The target is a YmaF family protein from Desulfosporosinus, or possibly one domain of it. Its binding site is a set of strands and adjoining loops, where exposed hydrophobic side chains lie among a few basic ones.

Target sequence: MYYNSDILHVHKYCFPTTFDHGHSHRIIGVSSLGIRRGNTHVHCYRGITTVDNGHVHYYKGETGPAIHLPSGGHIHCYKGITTIEDRHRHAYEGTDYPSCP

Starting design, a helical minibinder of 64 residues: LEEEFKESLKKVRGFSKDYQEVFKEYVSNLIEAAEKGKLSKKKFKKPAEYFLENLKEMAKEENQ

Co-folded model of the target and the binder:
């Protein structure tokens, strides 16, 4: 019972974008279920940023592989760029909240 | 703003705790933006609706 249950989970995430054009946004959401990649797994994600300076951006991507924590559980890295809105875009690089196993 | 927030929260009662928590945090950020003058009351509803629609799609995929 250990094989498919290892990826039947999601992660919450909440982290800022880069500061560009005098503002930034937060990226808040819940990932997809895990997607097996050899001896590890990743998650897909997509969403809409918080509002700042009167607009939002959209984002999507795939996380890095699981990074196991000494305390138990694991996290994933999120890295990418948003859509262009109001003639600019932001980059982001963050991690999610731990999930088990 | 408070009444719209409360009505929106009712729409996520059937979601798992994680989805409810992230929706609450997103709407809290909208309220903060409005208080800082970075978002008008007229524009509050659209971002919240778009975020909620995305959560519904993610929840469908989780159940498949």

All structures and outcomes here are computed predictions, not measurements. Each step makes replacements in the parent, the best binder so far.

## Step 1: Three charged residues

The replacements are Glu21→Tyr + Lys38→Gly + Glu62→Leu. Glu21 and Lys38 form salt bridges with target Lys12 and Asp52, respectively, and Glu62 rests on target Leu33. Together, the changes sharply lower predicted affinity. No reliable pose emerges, perhaps because two charge pairs disappear at once.

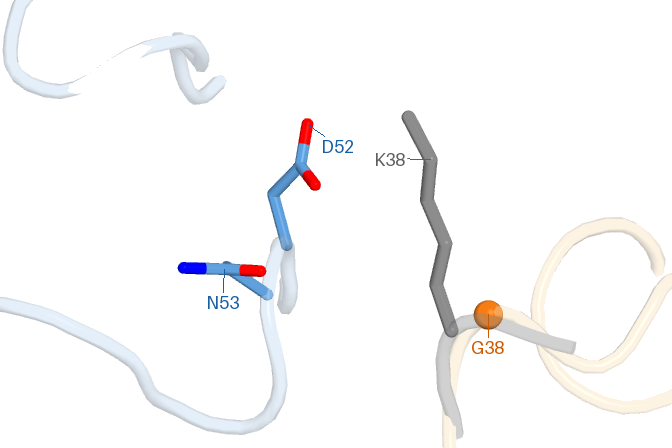
Lys38→Gly on the parent's pose near target Asp52 and Asn53, with the old side chain gray, the new orange and the target blue. In every panel, a dashed line is a polar contact in that particular model; a bond that most other predictions lack is treated as absent in the text.

## Step 2: The third helix

In Pro47→Leu + Glu61→Met, the proline touches target Val51 and the glutamate pairs with target Arg46. The variant is predicted to bind more tightly and becomes the parent. Leu47 reaches target Val56, while Met61 only grazes the target. Binder Asn29 gains a hydrogen bond to the backbone of target Val51, and binder Tyr50 meets target Tyr58. Leucine may suit both the helix and this hydrophobic patch better than proline.

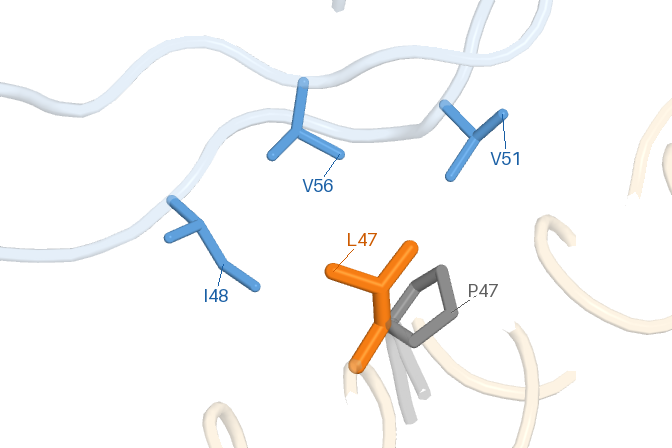
Pro47→Leu with target Ile48, Val51 and Val56.

## Step 3: Along the second helix

Next comes Asp18→Asn + Val22→Lys + Ala33→Gly. Asp18 lies against target Lys12, Val22 nestles among target Lys12, Ile28, Gly29 and Val30, and Ala33 brushes target Val51. Predicted binding is greatly reduced, and the binder cannot be placed with confidence. Lysine probably fits poorly in a largely nonpolar spot beside another positive charge.

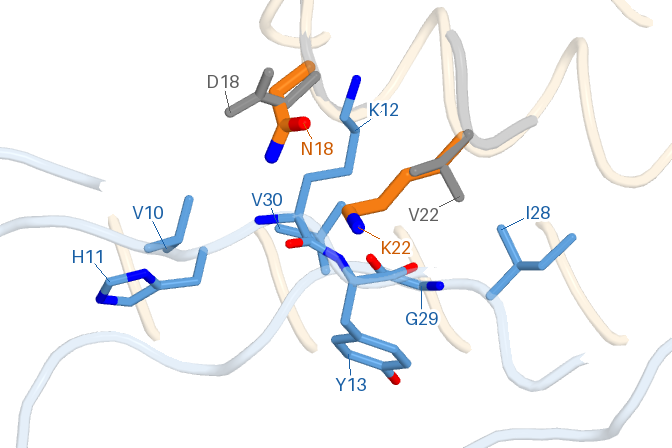
Val22→Lys and Asp18→Asn on the parent's pose, near target Lys12, Ile28 and Val30.

## Step 4: Three tyrosines

This step makes Tyr19→Leu + Tyr26→Ser + Tyr50→Phe. Tyr19 touches target Val30, and Tyr50 touches target Ile48 and Tyr58. Tyr26 covers target Ile48, Thr49 and Thr50 and hydrogen-bonds to the Thr49 backbone. The mutant looks like a large step backward in predicted binding, with no dependable pose. Serine is a plausible cause, being too short to cover that surface.

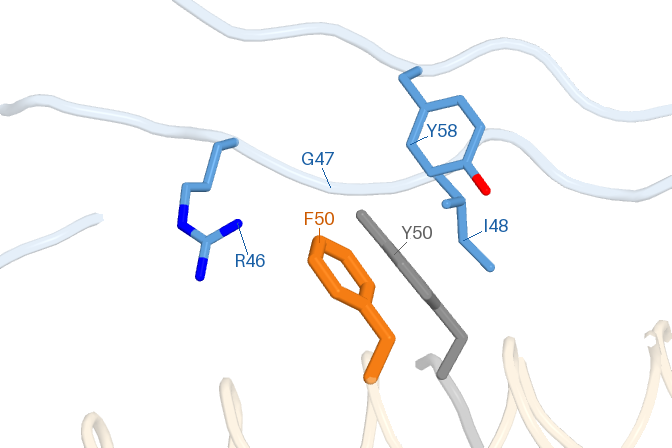
Tyr50→Phe with target Ile48 and Tyr58.

## Step 5: Positions 22, 51 and 58

Val22→Asn + Phe51→Trp + Met58→Asn alters the valine over target Gly29, a phenylalanine on target Ile48, and a methionine on target Ser31, Ser32 and Arg46. The predicted verdict is severe impairment. The pose is uncertain, but two polar amides in place of nonpolar side chains may weaken the packing.

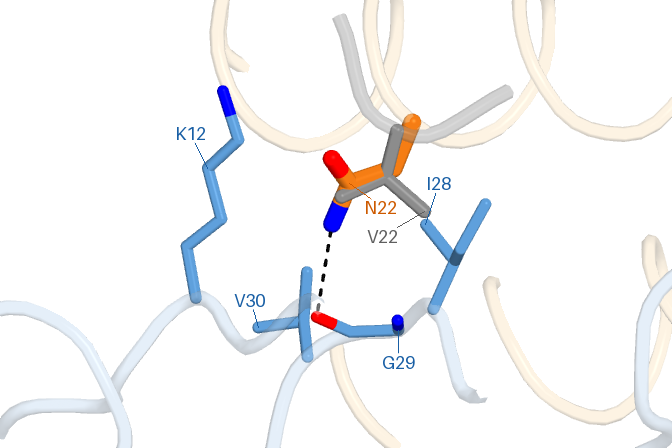
Val22→Asn with target Lys12, Ile28, Gly29 and Val30.

## Step 6: Positions 26 and 61

Tyr26→His + Met61→Ile changes the ring bonded to target Thr49 and a methionine skimming target Ser32 and Leu33. The pair lowers predicted affinity steeply. Yet His26 keeps the packing and the hydrogen bond, and Ile61 rests on target Leu33. The contacts do not explain the loss.

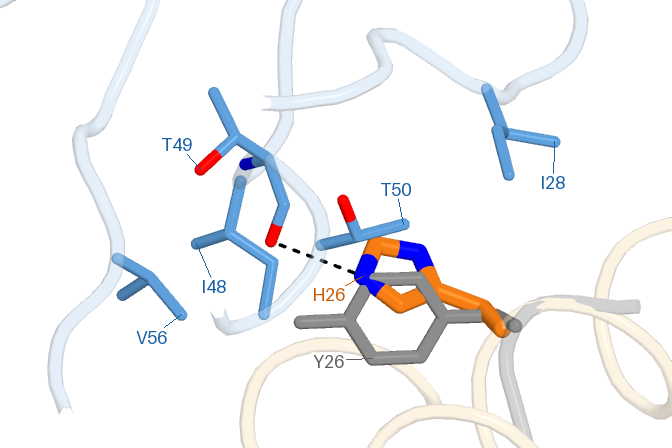
Tyr26→His with target Ile48, Thr49 and Thr50.

## Step 7: Two alanines and an isoleucine

In Asp18→Ala + Val22→Ala + Leu47→Ile, the first two residues adjoin target Lys12 and the third touches target Val56. The variant is expected to bind more weakly than the parent. Ala18 makes only faint contact, Ala22 retains just target Gly29, and Ile47 moves to target Val51. Binder Asn29 loses its hydrogen bond. Several small losses may add up.

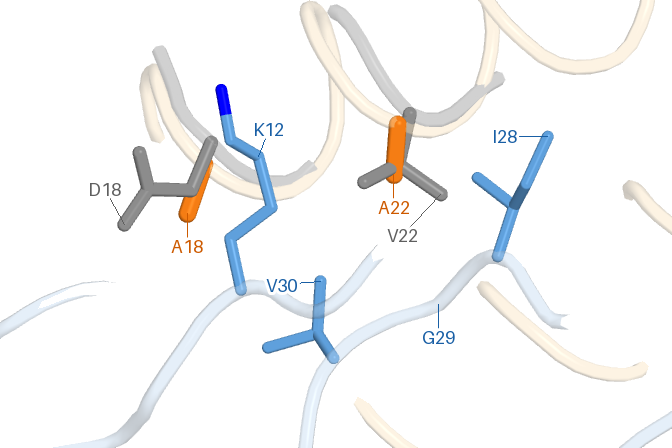
Val22→Ala and Asp18→Ala with target Lys12, Ile28, Gly29 and Val30.

## Step 8: Two tryptophans and a glycine

The replacements are Glu25→Trp + Leu47→Gly + Leu55→Trp. Glu25 pairs with target Arg26, Leu47 touches target Val56, and Leu55 grazes target Val30. Predicted binding is strongly reduced, and the pose shifts. Trp25 lies on target Ile28 and Thr50, the Gly47 backbone bonds to target Tyr58, and Trp55 finds no lasting partner. These contacts apparently cannot offset the lost salt bridge and leucine packing.

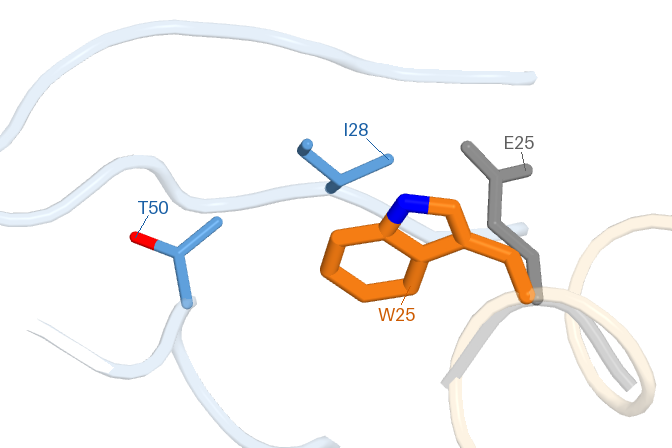
Glu25→Trp with target Ile28 and Thr50, the parent laid onto the variant's pose.

## Step 9: Positions 19, 33 and 58

Tyr19→Leu + Ala33→Ser + Met58→Ile changes residues that touch, in turn, target Val30, Val51 (faintly), and Ser31, Ser32 and Arg46. The mutant looks like an improvement in predicted binding and becomes the parent. Leu19 and Ile58 both meet target Val30, Ser33 rests on target Val51, and binder Glu57 now pairs with target Arg46. Branched aliphatic groups may enclose the exposed valine well. Leu19 also appeared in step 4, so that loss probably depended on its companions.

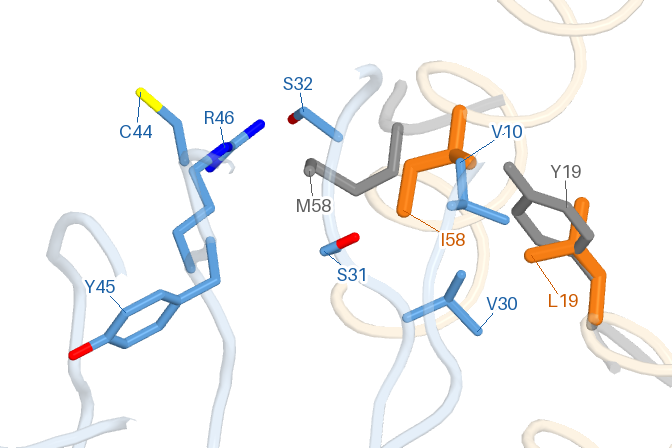
Met58→Ile and Tyr19→Leu with target Val30, Ser31, Ser32 and Arg46.

## Step 10: Positions 18, 22 and 26

Asp18→Pro + Val22→Ala + Tyr26→Met replaces two neighbors of target Lys12 and the tyrosine on target Thr49. The predicted verdict is impairment. Pro18 turns to target Val10, and Ala22 touches only target Gly29. Met26 preserves the packing but cannot make the hydroxyl's hydrogen bond. That may contribute, although step 6 shows that keeping the bond is no guarantee.

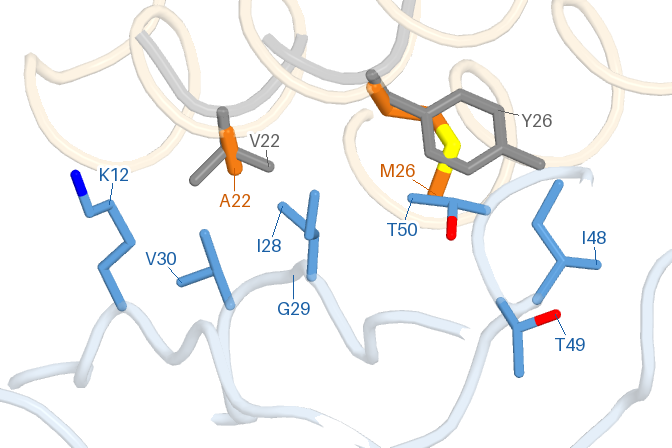
Tyr26→Met and Val22→Ala with target Gly29, Ile48, Thr49 and Thr50.

## Step 11: Longer charged side chains

In Asp18→Glu + Glu21→Arg + Asn29→Lys, both acids contact target Lys12, while Asn29 touches target Thr50 and bonds to the target Val51 backbone. These changes cut predicted affinity sharply and leave no credible pose. New positive charges near target Lys12 and Arg26 probably cause repulsion.

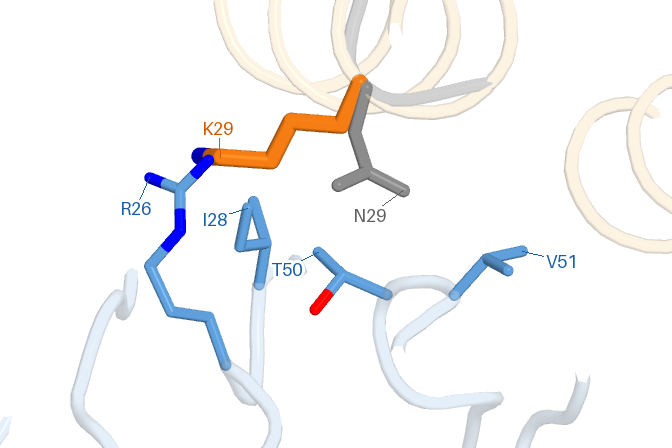
Asn29→Lys on the parent's pose, near target Arg26, Thr50 and Val51.

## Step 12: Positions 18, 21 and 51

Asp18→Asn + Glu21→Arg + Phe51→Leu alters the same acids and the ring now lying on target Ile28 and Ile48. The variant is predicted to bind far more weakly, again without a settled pose. The charge reversal shared with step 11 suggests that target Lys12 favors an acidic partner.

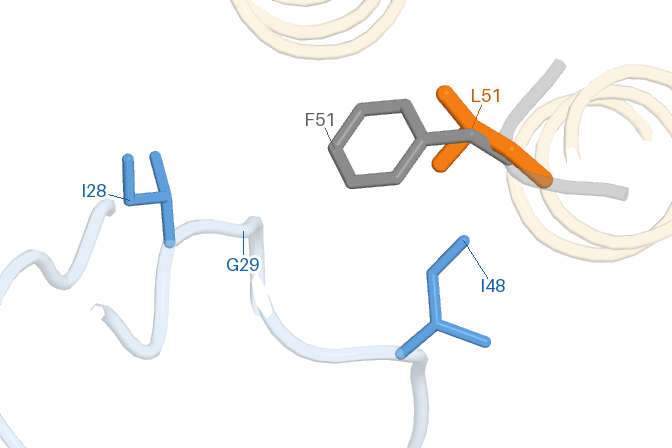
Phe51→Leu with target Ile28, Gly29 and Ile48.

## Step 13: Near the C-terminus

In Glu57→Tyr + Glu62→Trp, the first glutamate pairs with target Arg46 and the second now touches target Val10. Predicted binding is greatly reduced. Trp62 spans target Val10 and Leu33, but Tyr57 makes no persistent contact. Losing the salt bridge may outweigh the added packing.

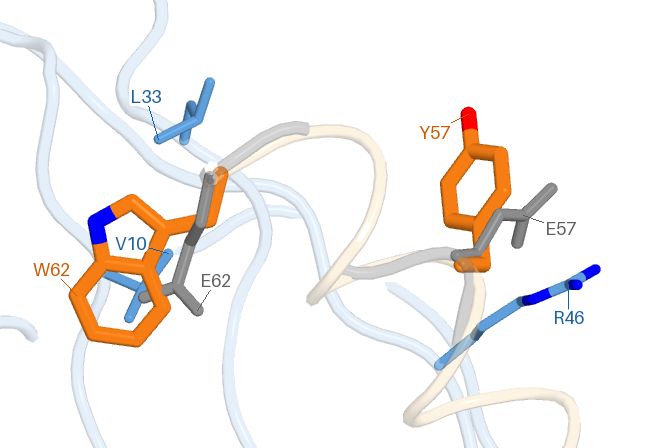
Glu62→Trp and Glu57→Tyr with target Val10, Leu33 and Arg46.

## Step 14: A loop residue and two rings

The replacements are Lys38→Thr + Tyr50→Leu + Phe51→Lys. Lys38 now merely brushes target Gly54, Tyr50 lies on target Ile48 and Tyr58, and Phe51 on target Ile28 and Ile48. The mutant looks like a gain in predicted binding and becomes the parent. Thr38 and Leu50 make only light contact. Lys51 keeps the packing on target Ile48 and hydrogen-bonds to the target Ile28 backbone, while binder Asn54 regains a bond to the target Arg46 backbone, lost in step 9. Lysine may help by combining a nonpolar stem with a polar tip.

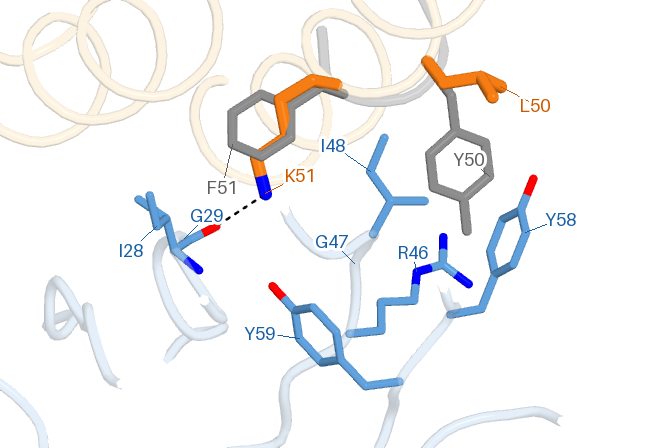
Phe51→Lys and Tyr50→Leu with target Ile28, Ile48 and Tyr58.

## Step 15: Positions 22, 30 and 31

Val22→Ala + Leu30→Ile + Ile31→Tyr changes the valine over target Gly29, a leucine grazing target Val51, and an isoleucine with no stable target contact. The predicted verdict is essentially no change, so the parent stays. Ala22 again keeps only target Gly29, and Tyr31 makes no steady contact. Ile30 packs against target Thr50 and Val51, perhaps compensating. Alanine at 22 is thus tolerable in some settings.

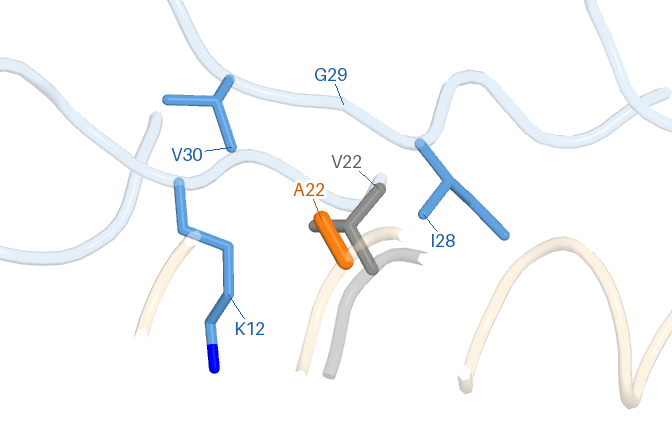
Val22→Ala with target Lys12, Ile28, Gly29 and Val30.

## Step 16: Positions 12, 18 and 54

In Val12→Thr + Asp18→Pro + Asn54→Ile, the valine has no regular target contact, Asp18 adjoins target Lys12, and Asn54 bonds to the target Arg46 backbone. The changes lower predicted affinity drastically, and no trustworthy pose remains. Isoleucine's inability to make that hydrogen bond is one possible cause.

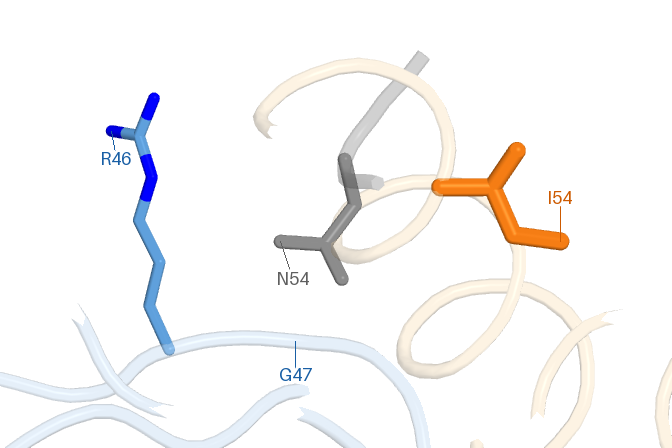
Asn54→Ile on the parent's pose, near target Arg46 and Gly47.

## What the predictions favor

The best design comes from step 14 and also carries the replacements of steps 2 and 9. Its interface is modelled with confidence, and it is predicted to bind far better than the starting design.

Final sequence: LEEEFKESLKKVRGFSKDLQEVFKEYVSNLIESAEKGTLSKKKFKKLAELKLENLKEIAKMENQ

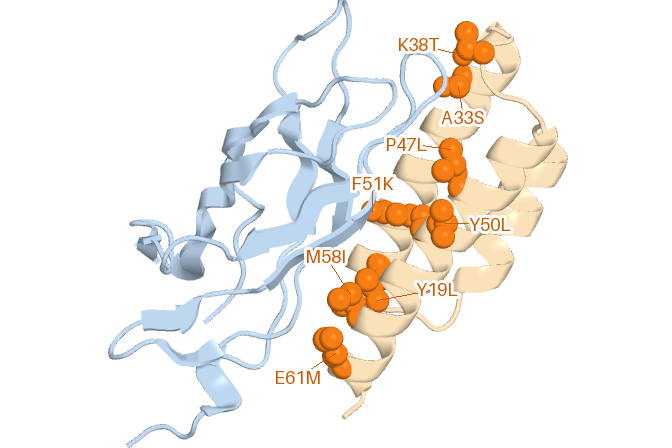
The final complex, with the target pale blue, the binder pale orange and side chains that differ from the start as orange spheres.

Because replacements always came in groups, individual preferences remain inferences. The predictions favor nonpolar packing on the target's exposed hydrophobic residues: binder Leu19 on target Val30, a small side chain such as Val22 over target Gly29, and Leu47 on target Val56. They also favor hydrogen bonds to the target's backbone, from binder Tyr26, Asn29, Lys51 and Asn54 to target Thr49, Val51, Ile28 and Arg46, respectively. Around these, binder Glu21, Glu25 and Glu57 supply acidic partners for target Lys12, Arg26 and Arg46.

The predictions disfavor variants that trade those acids for aromatic or basic residues, put a polar side chain at binder position 22, or replace binder Asp18 or Tyr26. Bulk alone does not appear to help, since every variant with an added tryptophan is predicted to bind much more weakly.